Researcher: The site on peptidoglycan-associated lipoprotein from Pseudomonas putida sets a hydrophobic helical patch beside basic side chains and a polar, acidic loop. A binder has to cover the greasy surface while accommodating both kinds of charge.

The target sequence is: CSSKGGDNAGEGAAVDPNAGYGANTGAVDGSLSEEAALRAITTFYFEYDSSDLKPEAMRALDVHAKDLKANGNRVVLEGNTDERGTREYNMALGERRAKAVQRYLVLQGVSPAQLELVSYGEERPVATGNDEQSWAQNRRVELRK

The starting minibinder, 66 residues long, is: SNLSPAVQTMLIILFMKFENGSFDMLERRRREAGGDGRAAARVDRLRRRIEAMFERMFHALQRLLN

How do they meet, and what do substitutions change?

Modeller: Every structure and outcome here is a computational prediction, judged at the interface rather than measured. The binder's first helix runs across the site to the loop, while its second covers target Val106 and Leu107.

Researcher: Binder Asn20, in the first helix, hydrogen-bonds to target Asp52, to the backbone of Ser51 and, through its own backbone, to Arg96. What does Asn20Tyr do?

Modeller: It is predicted to bind worse. The tyrosine only grazes the target loop from Asp49 to Asp52, and binder Asp24 loses its salt bridge to target Arg96. The ring is probably too bulky here.

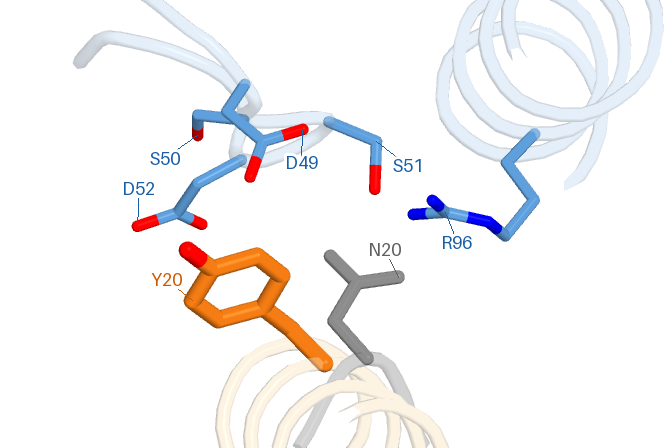
Asn20Tyr near target Asp49 to Asp52 and Arg96, with the old side chain gray, the new one orange and target residues blue. In every panel, a dashed line is a polar contact in that particular model; the description keeps to bonds found in a majority of the models.

Researcher: What about Ile12Arg, Glu27Trp, Glu55Trp and Leu61Met together? In the starting design, Ile12 touches target Tyr104 and Leu107, Glu27 meets target Tyr89, Glu55 pairs with target Lys99 and Arg103, and Leu61 rests on target Leu107.

Modeller: This candidate is far less likely to bind, by the model. It has no reliable placement, so its contacts cannot be read. Putting charge on the hydrophobic patch and removing salt bridges could both hurt, but neither is isolated.

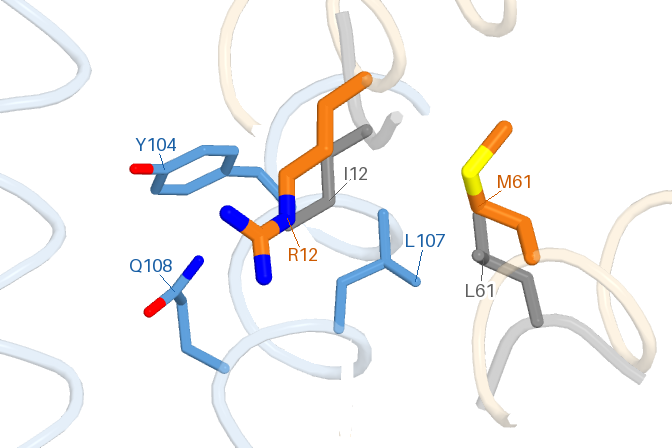
Ile12Arg and Leu61Met with target Tyr104, Leu107 and Gln108.

Researcher: And Asn20Ala, which removes the side chain that hydrogen-bonds to the target loop?

Modeller: Computed binding goes up slightly, and this becomes the working design. Alanine sits against target Asp52, while binder Phe23 gains contact with target Arg96 and binder Asp24 with target Ser50. A small residue may let the helix settle more comfortably than asparagine or tyrosine does.

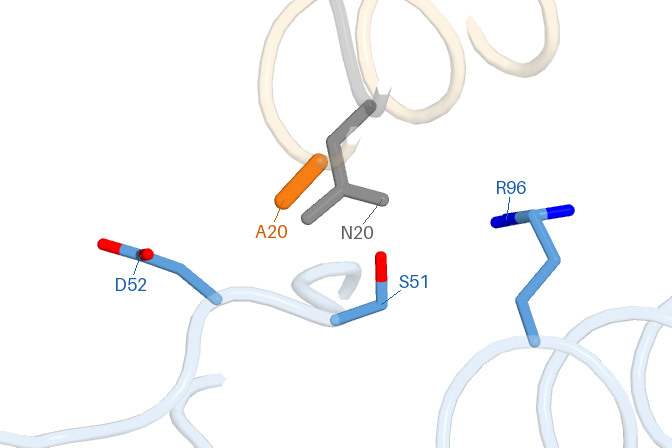
Asn20Ala with target Ser51, Asp52 and Arg96.

Researcher: In the second helix, binder Leu61 lies against target Leu107. How does Leu61Trp fare?

Modeller: It is predicted to be severely damaging. Tryptophan still reaches Leu107, but the first helix loses contacts, including binder Phe15 with target Arg103 and binder Met16 with target Tyr104. The large ring may push the binder out of alignment.

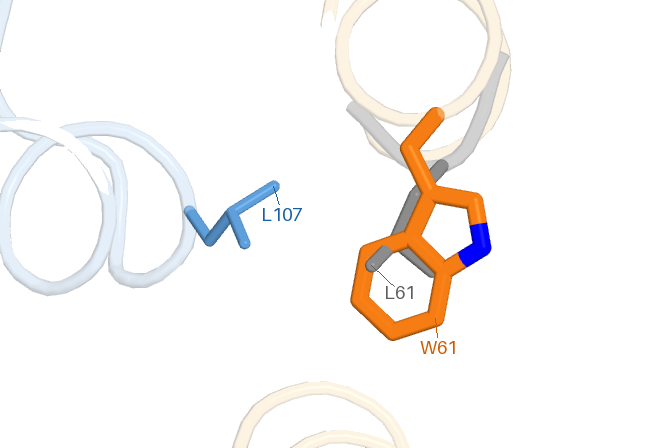
Leu61Trp beside target Leu107.

Researcher: Nearby, binder Phe58 contacts target Arg103, Val106 and Leu107. What happens with Phe58Trp?

Modeller: Computed binding goes down sharply. The binder cannot be positioned with confidence, so any explanation is tentative, but a space that suits a phenyl ring may not admit the larger indole.

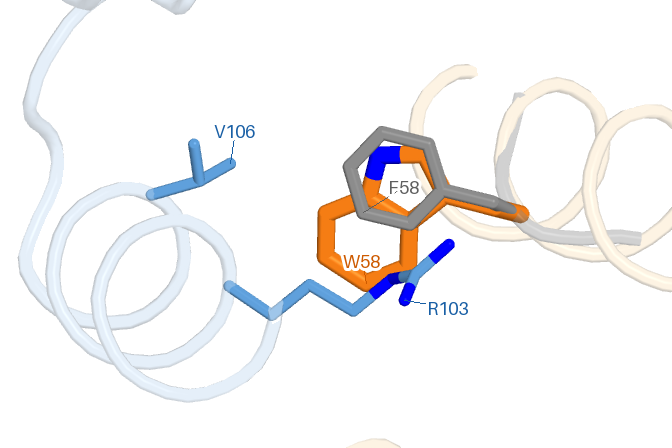
Phe58Trp with target Arg103 and Val106, the old binder overlaid on the new pose.

Researcher: Consider Met16Leu, Phe23His, Asp24Ala and Glu27Asn, all in the first helix. Met16 touches target Ala100, Arg103 and Tyr104, and Phe23 leans on target Arg96. Both acids form salt bridges with that arginine, while Asp24 also meets target Ser50 and Ser51, and Glu27 target Tyr89.

Modeller: The set is predicted to be tolerated, with no real gain, so the working design stays. Leu16 keeps target Arg103 and Tyr104, His23 keeps Arg96, Ala24 has no stable partner, and Asn27 hydrogen-bonds to Tyr89. New hydrogen bonds from binder Asn66 to the target backbone may offset the lost salt bridges.

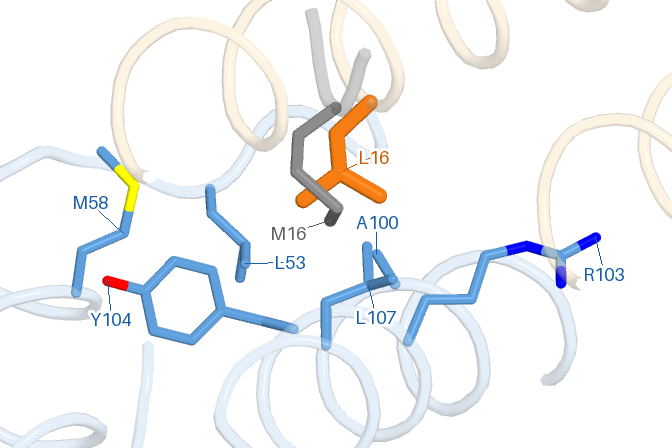
Met16Leu among target Leu53, Met58, Ala100, Arg103, Tyr104 and Leu107.

Researcher: From those same residues and contacts, what about Met16Leu, Phe23His, Asp24Ala and Glu27Asp?

Modeller: This candidate is predicted to bind better, and all four substitutions enter the working design. Positions 16, 23 and 24 behave as in the previous candidate, but Asp27 both touches target Tyr89 and forms a salt bridge with target Arg96. The two candidates differ only at 27, so aspartate is favored over asparagine in this setting, plausibly for its charge. The separate effects of the other three are unknown.

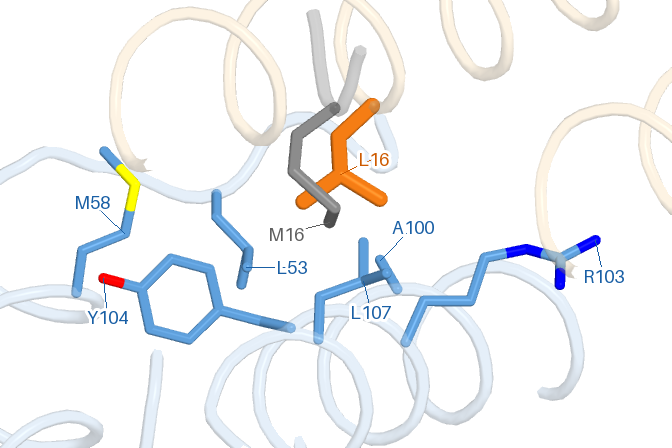
Met16Leu with target Ala100, Arg103, Tyr104 and surrounding residues.

Researcher: With binder Asp27 now engaging target Tyr89 and Arg96, what does Asp27Tyr do?

Modeller: The model makes it less likely to bind. Tyrosine keeps the Tyr89 contact but gives up the salt bridge, and its added bulk apparently offers nothing in exchange.

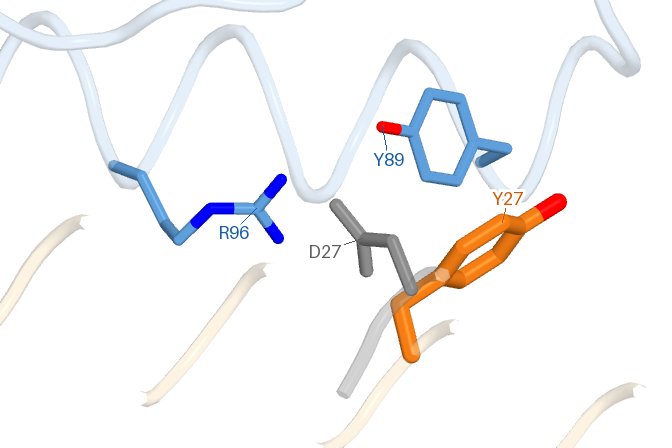
Asp27Tyr with target Tyr89 and Arg96.

Researcher: Binder Gln62, toward the end of the second helix, rests on target Val106. How about Gln62His?

Modeller: Computed binding is about level, and glutamine stays. Histidine touches the same valine, which suggests that this contact does not depend on the amide.

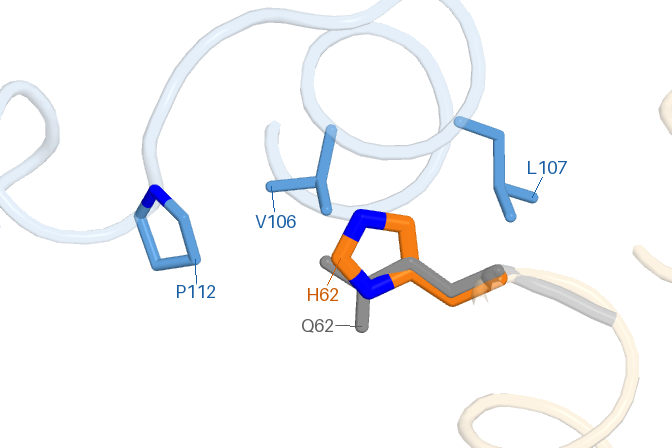
Gln62His with target Val106, Leu107 and Pro112.

Researcher: Suppose Ile13Val, Leu14Met, Phe54Ile and Gln62Tyr come together. Ile13 contacts target Met58, Leu14 has no consistent target partner, Phe54 brushes target Arg103, and Gln62 meets target Val106.

Modeller: The combination is predicted to be damaging. Each new residue has much the same contacts as the old, but binder Glu55 loses its salt bridge to target Lys99. That may contribute, though no single substitution can be blamed.

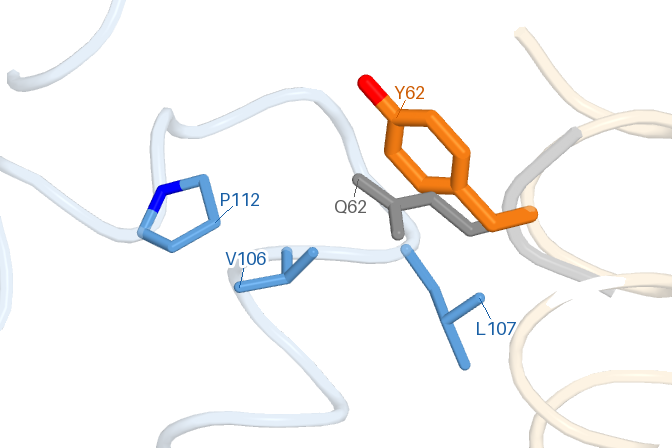
Gln62Tyr with target Val106, Leu107 and Pro112.

Researcher: What does Ile13Pro do to that first-helix contact with target Met58?

Modeller: It is predicted to bind about as well, and isoleucine is retained. Proline still meets Met58, while binder Phe15 loses target Arg103 and binder Ala20 gains target Ser51. Proline usually strains a helix, and the contacts do not clearly explain its acceptance here.

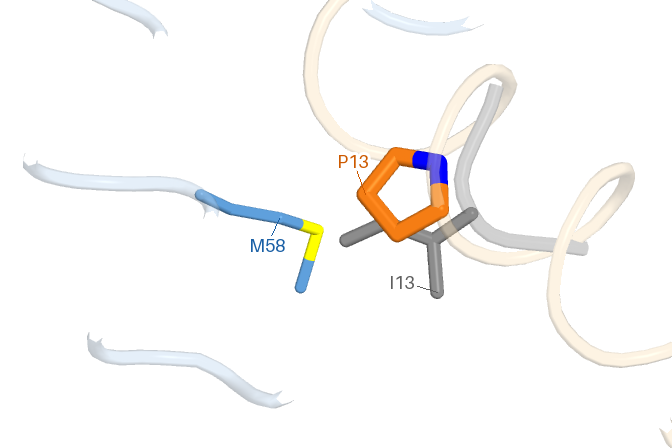
Ile13Pro beside target Met58.

Researcher: Back at binder Leu61, against target Leu107, how does Leu61Phe compare?

Modeller: Computed binding goes down. Phenylalanine keeps the Leu107 contact, but binder Phe15 parts from target Arg103, as it does with tryptophan at 61. Leucine seems to fit better than either ring, with the larger ring costing more.

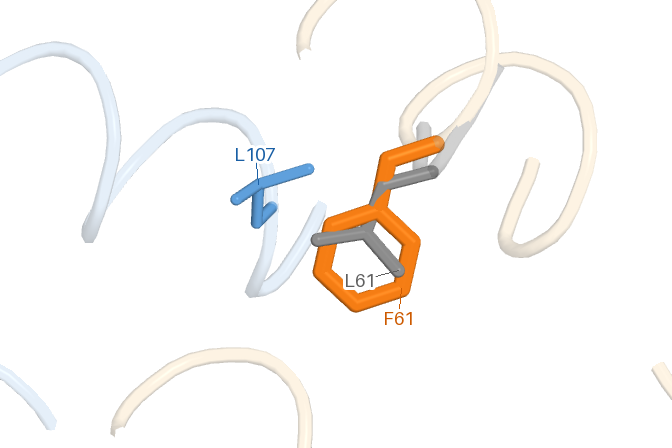
Leu61Phe beside target Leu107.

Researcher: Asp27Val puts a small hydrophobic residue where the binder's acid meets target Tyr89 and Arg96. What follows?

Modeller: It is about as likely to bind, by the model, and aspartate remains. Valine only skims Tyr89 and forms no salt bridge, so that bridge is not indispensable. There may be compensation at target Arg96: binder His23 now hydrogen-bonds to it, and the positive charge of binder Arg47 is no longer close by.

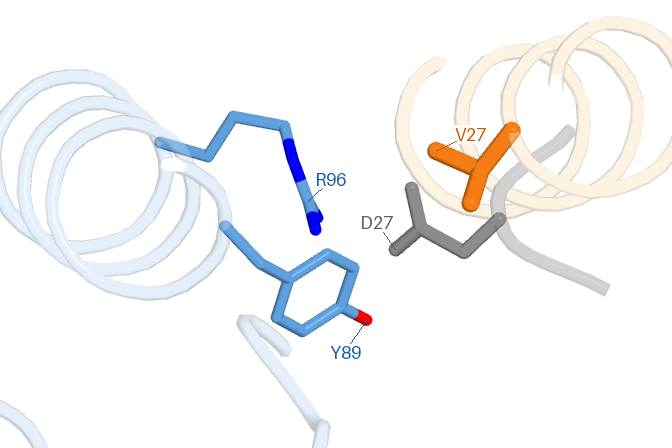
Asp27Val with target Tyr89 and Arg96.

Researcher: And Asp27Leu, replacing the same aspartate at target Tyr89 and Arg96?

Modeller: That candidate is predicted to bind worse. Leucine contacts target Tyr89 and Leu93 without the salt bridge, and binder Gln62 loses target Val106, as it does with tyrosine at 27. Larger uncharged side chains here may shift the binder in a way that valine does not.

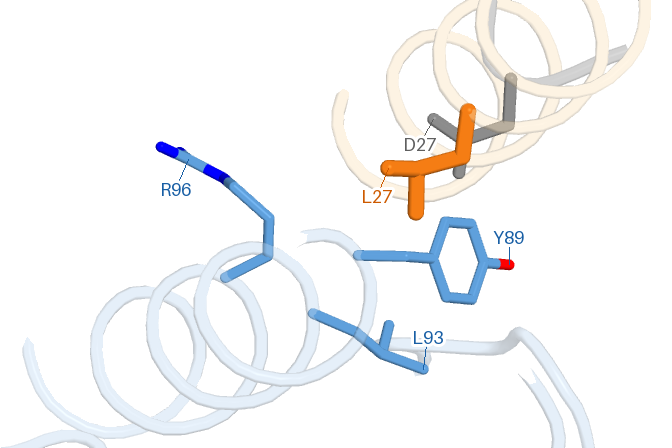
Asp27Leu with target Tyr89, Leu93 and Arg96.

Researcher: Binder Lys17, in the first helix, makes only glancing contact with target Asp52 in the working design. What about Lys17Arg?

Modeller: Computed binding hardly moves, so lysine is kept. Arginine lightly brushes target Asp52 and Leu53, presumably offering the same charge without a firmer hold.

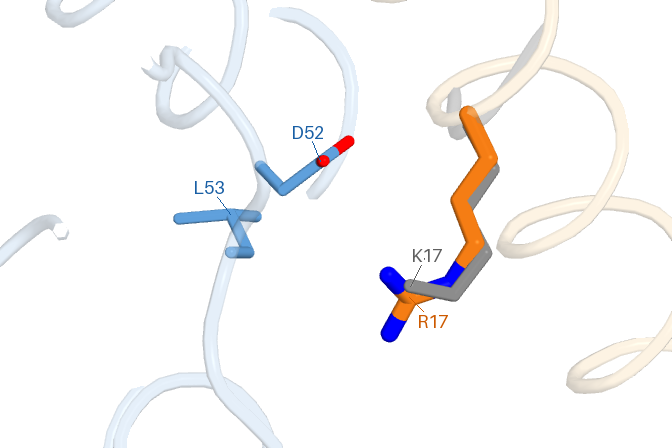
Lys17Arg with target Asp52 and Leu53.

Researcher: Binder Thr9, early in the first helix, has no lasting contact with the target. What does Thr9Lys do?

Modeller: It is predicted to be advantageous and joins the working design. Lysine forms a salt bridge with target Asp62, and both lies against and hydrogen-bonds to target Tyr104. Its length probably reaches partners that threonine cannot, with the carbon chain meeting the ring and the charged tip meeting the acid. No contacts are lost elsewhere.

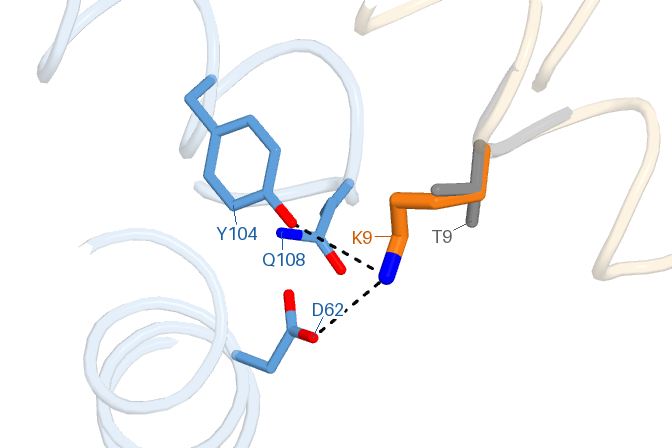
Thr9Lys with target Asp62, Tyr104 and Gln108.

Researcher: How does Gln62Val fare, where the binder's glutamine rests on target Val106?

Modeller: It is predicted to be tolerated without benefit, and is not carried forward. Valine makes only faint contact with target Val106 and Leu107, suggesting that close packing here contributes little.

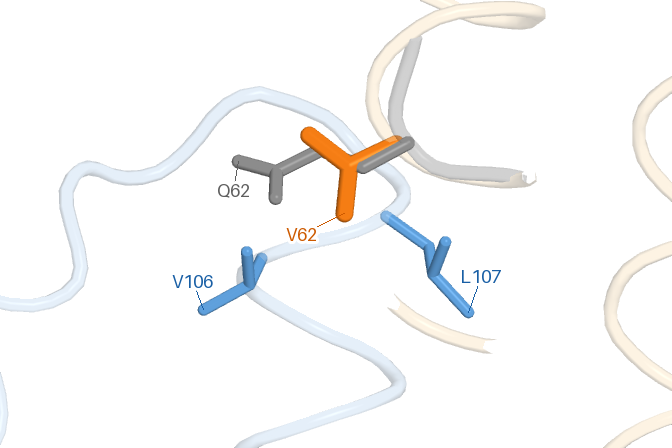
Gln62Val with target Val106 and Leu107.

Researcher: Which design ranks highest overall?

Modeller: The one carrying Thr9Lys, Met16Leu, Asn20Ala, Phe23His, Asp24Ala and Glu27Asp. It is predicted to bind far better than the start, with a confidently modelled interface.

Its sequence is: SNLSPAVQKMLIILFLKFEAGSHAMLDRRRREAGGDGRAAARVDRLRRRIEAMFERMFHALQRLLN

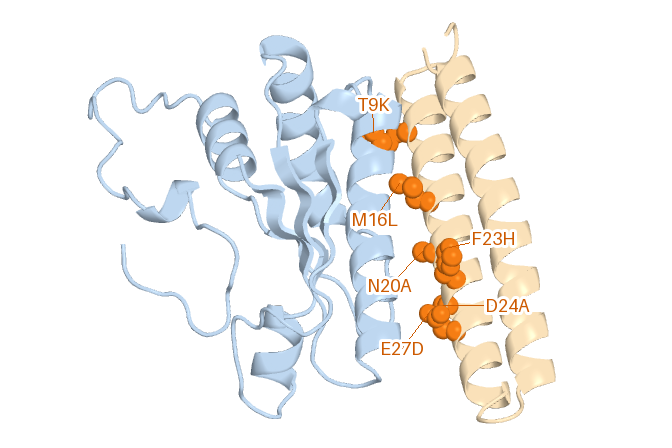
The whole final complex, with the target pale blue, the binder pale orange and side chains that differ from the start as orange spheres.

Researcher: What does this target want from a binder?

Modeller: The predictions favor a hydrophobic face, made of binder Ile12, Phe15, Leu16, Phe58, Leu61 and Leu65, over target Arg103, Tyr104, Val106 and Leu107. Complementary charges surround it: binder Lys9 pairs with target Asp62, Lys17 with target Asp52, Arg31 with target Asp49, Glu19 with target Arg103, and Glu55 with target Lys99 and Arg103.

Along the binder, they favor a long, positive side chain at 9 and, slightly, a small one at 20. Position 27 suits aspartate, facing target Arg96, although valine does about as well. Positions 13, 17 and 62 accept the single substitutions tried.

They disfavor tyrosine at 20, tyrosine or leucine at 27, aromatic rings at 61 and tryptophan at 58. Where the surfaces already meet, added bulk tends to lower computed binding, so the predictions favor keeping that fit and reaching for unused polar partners at its edge.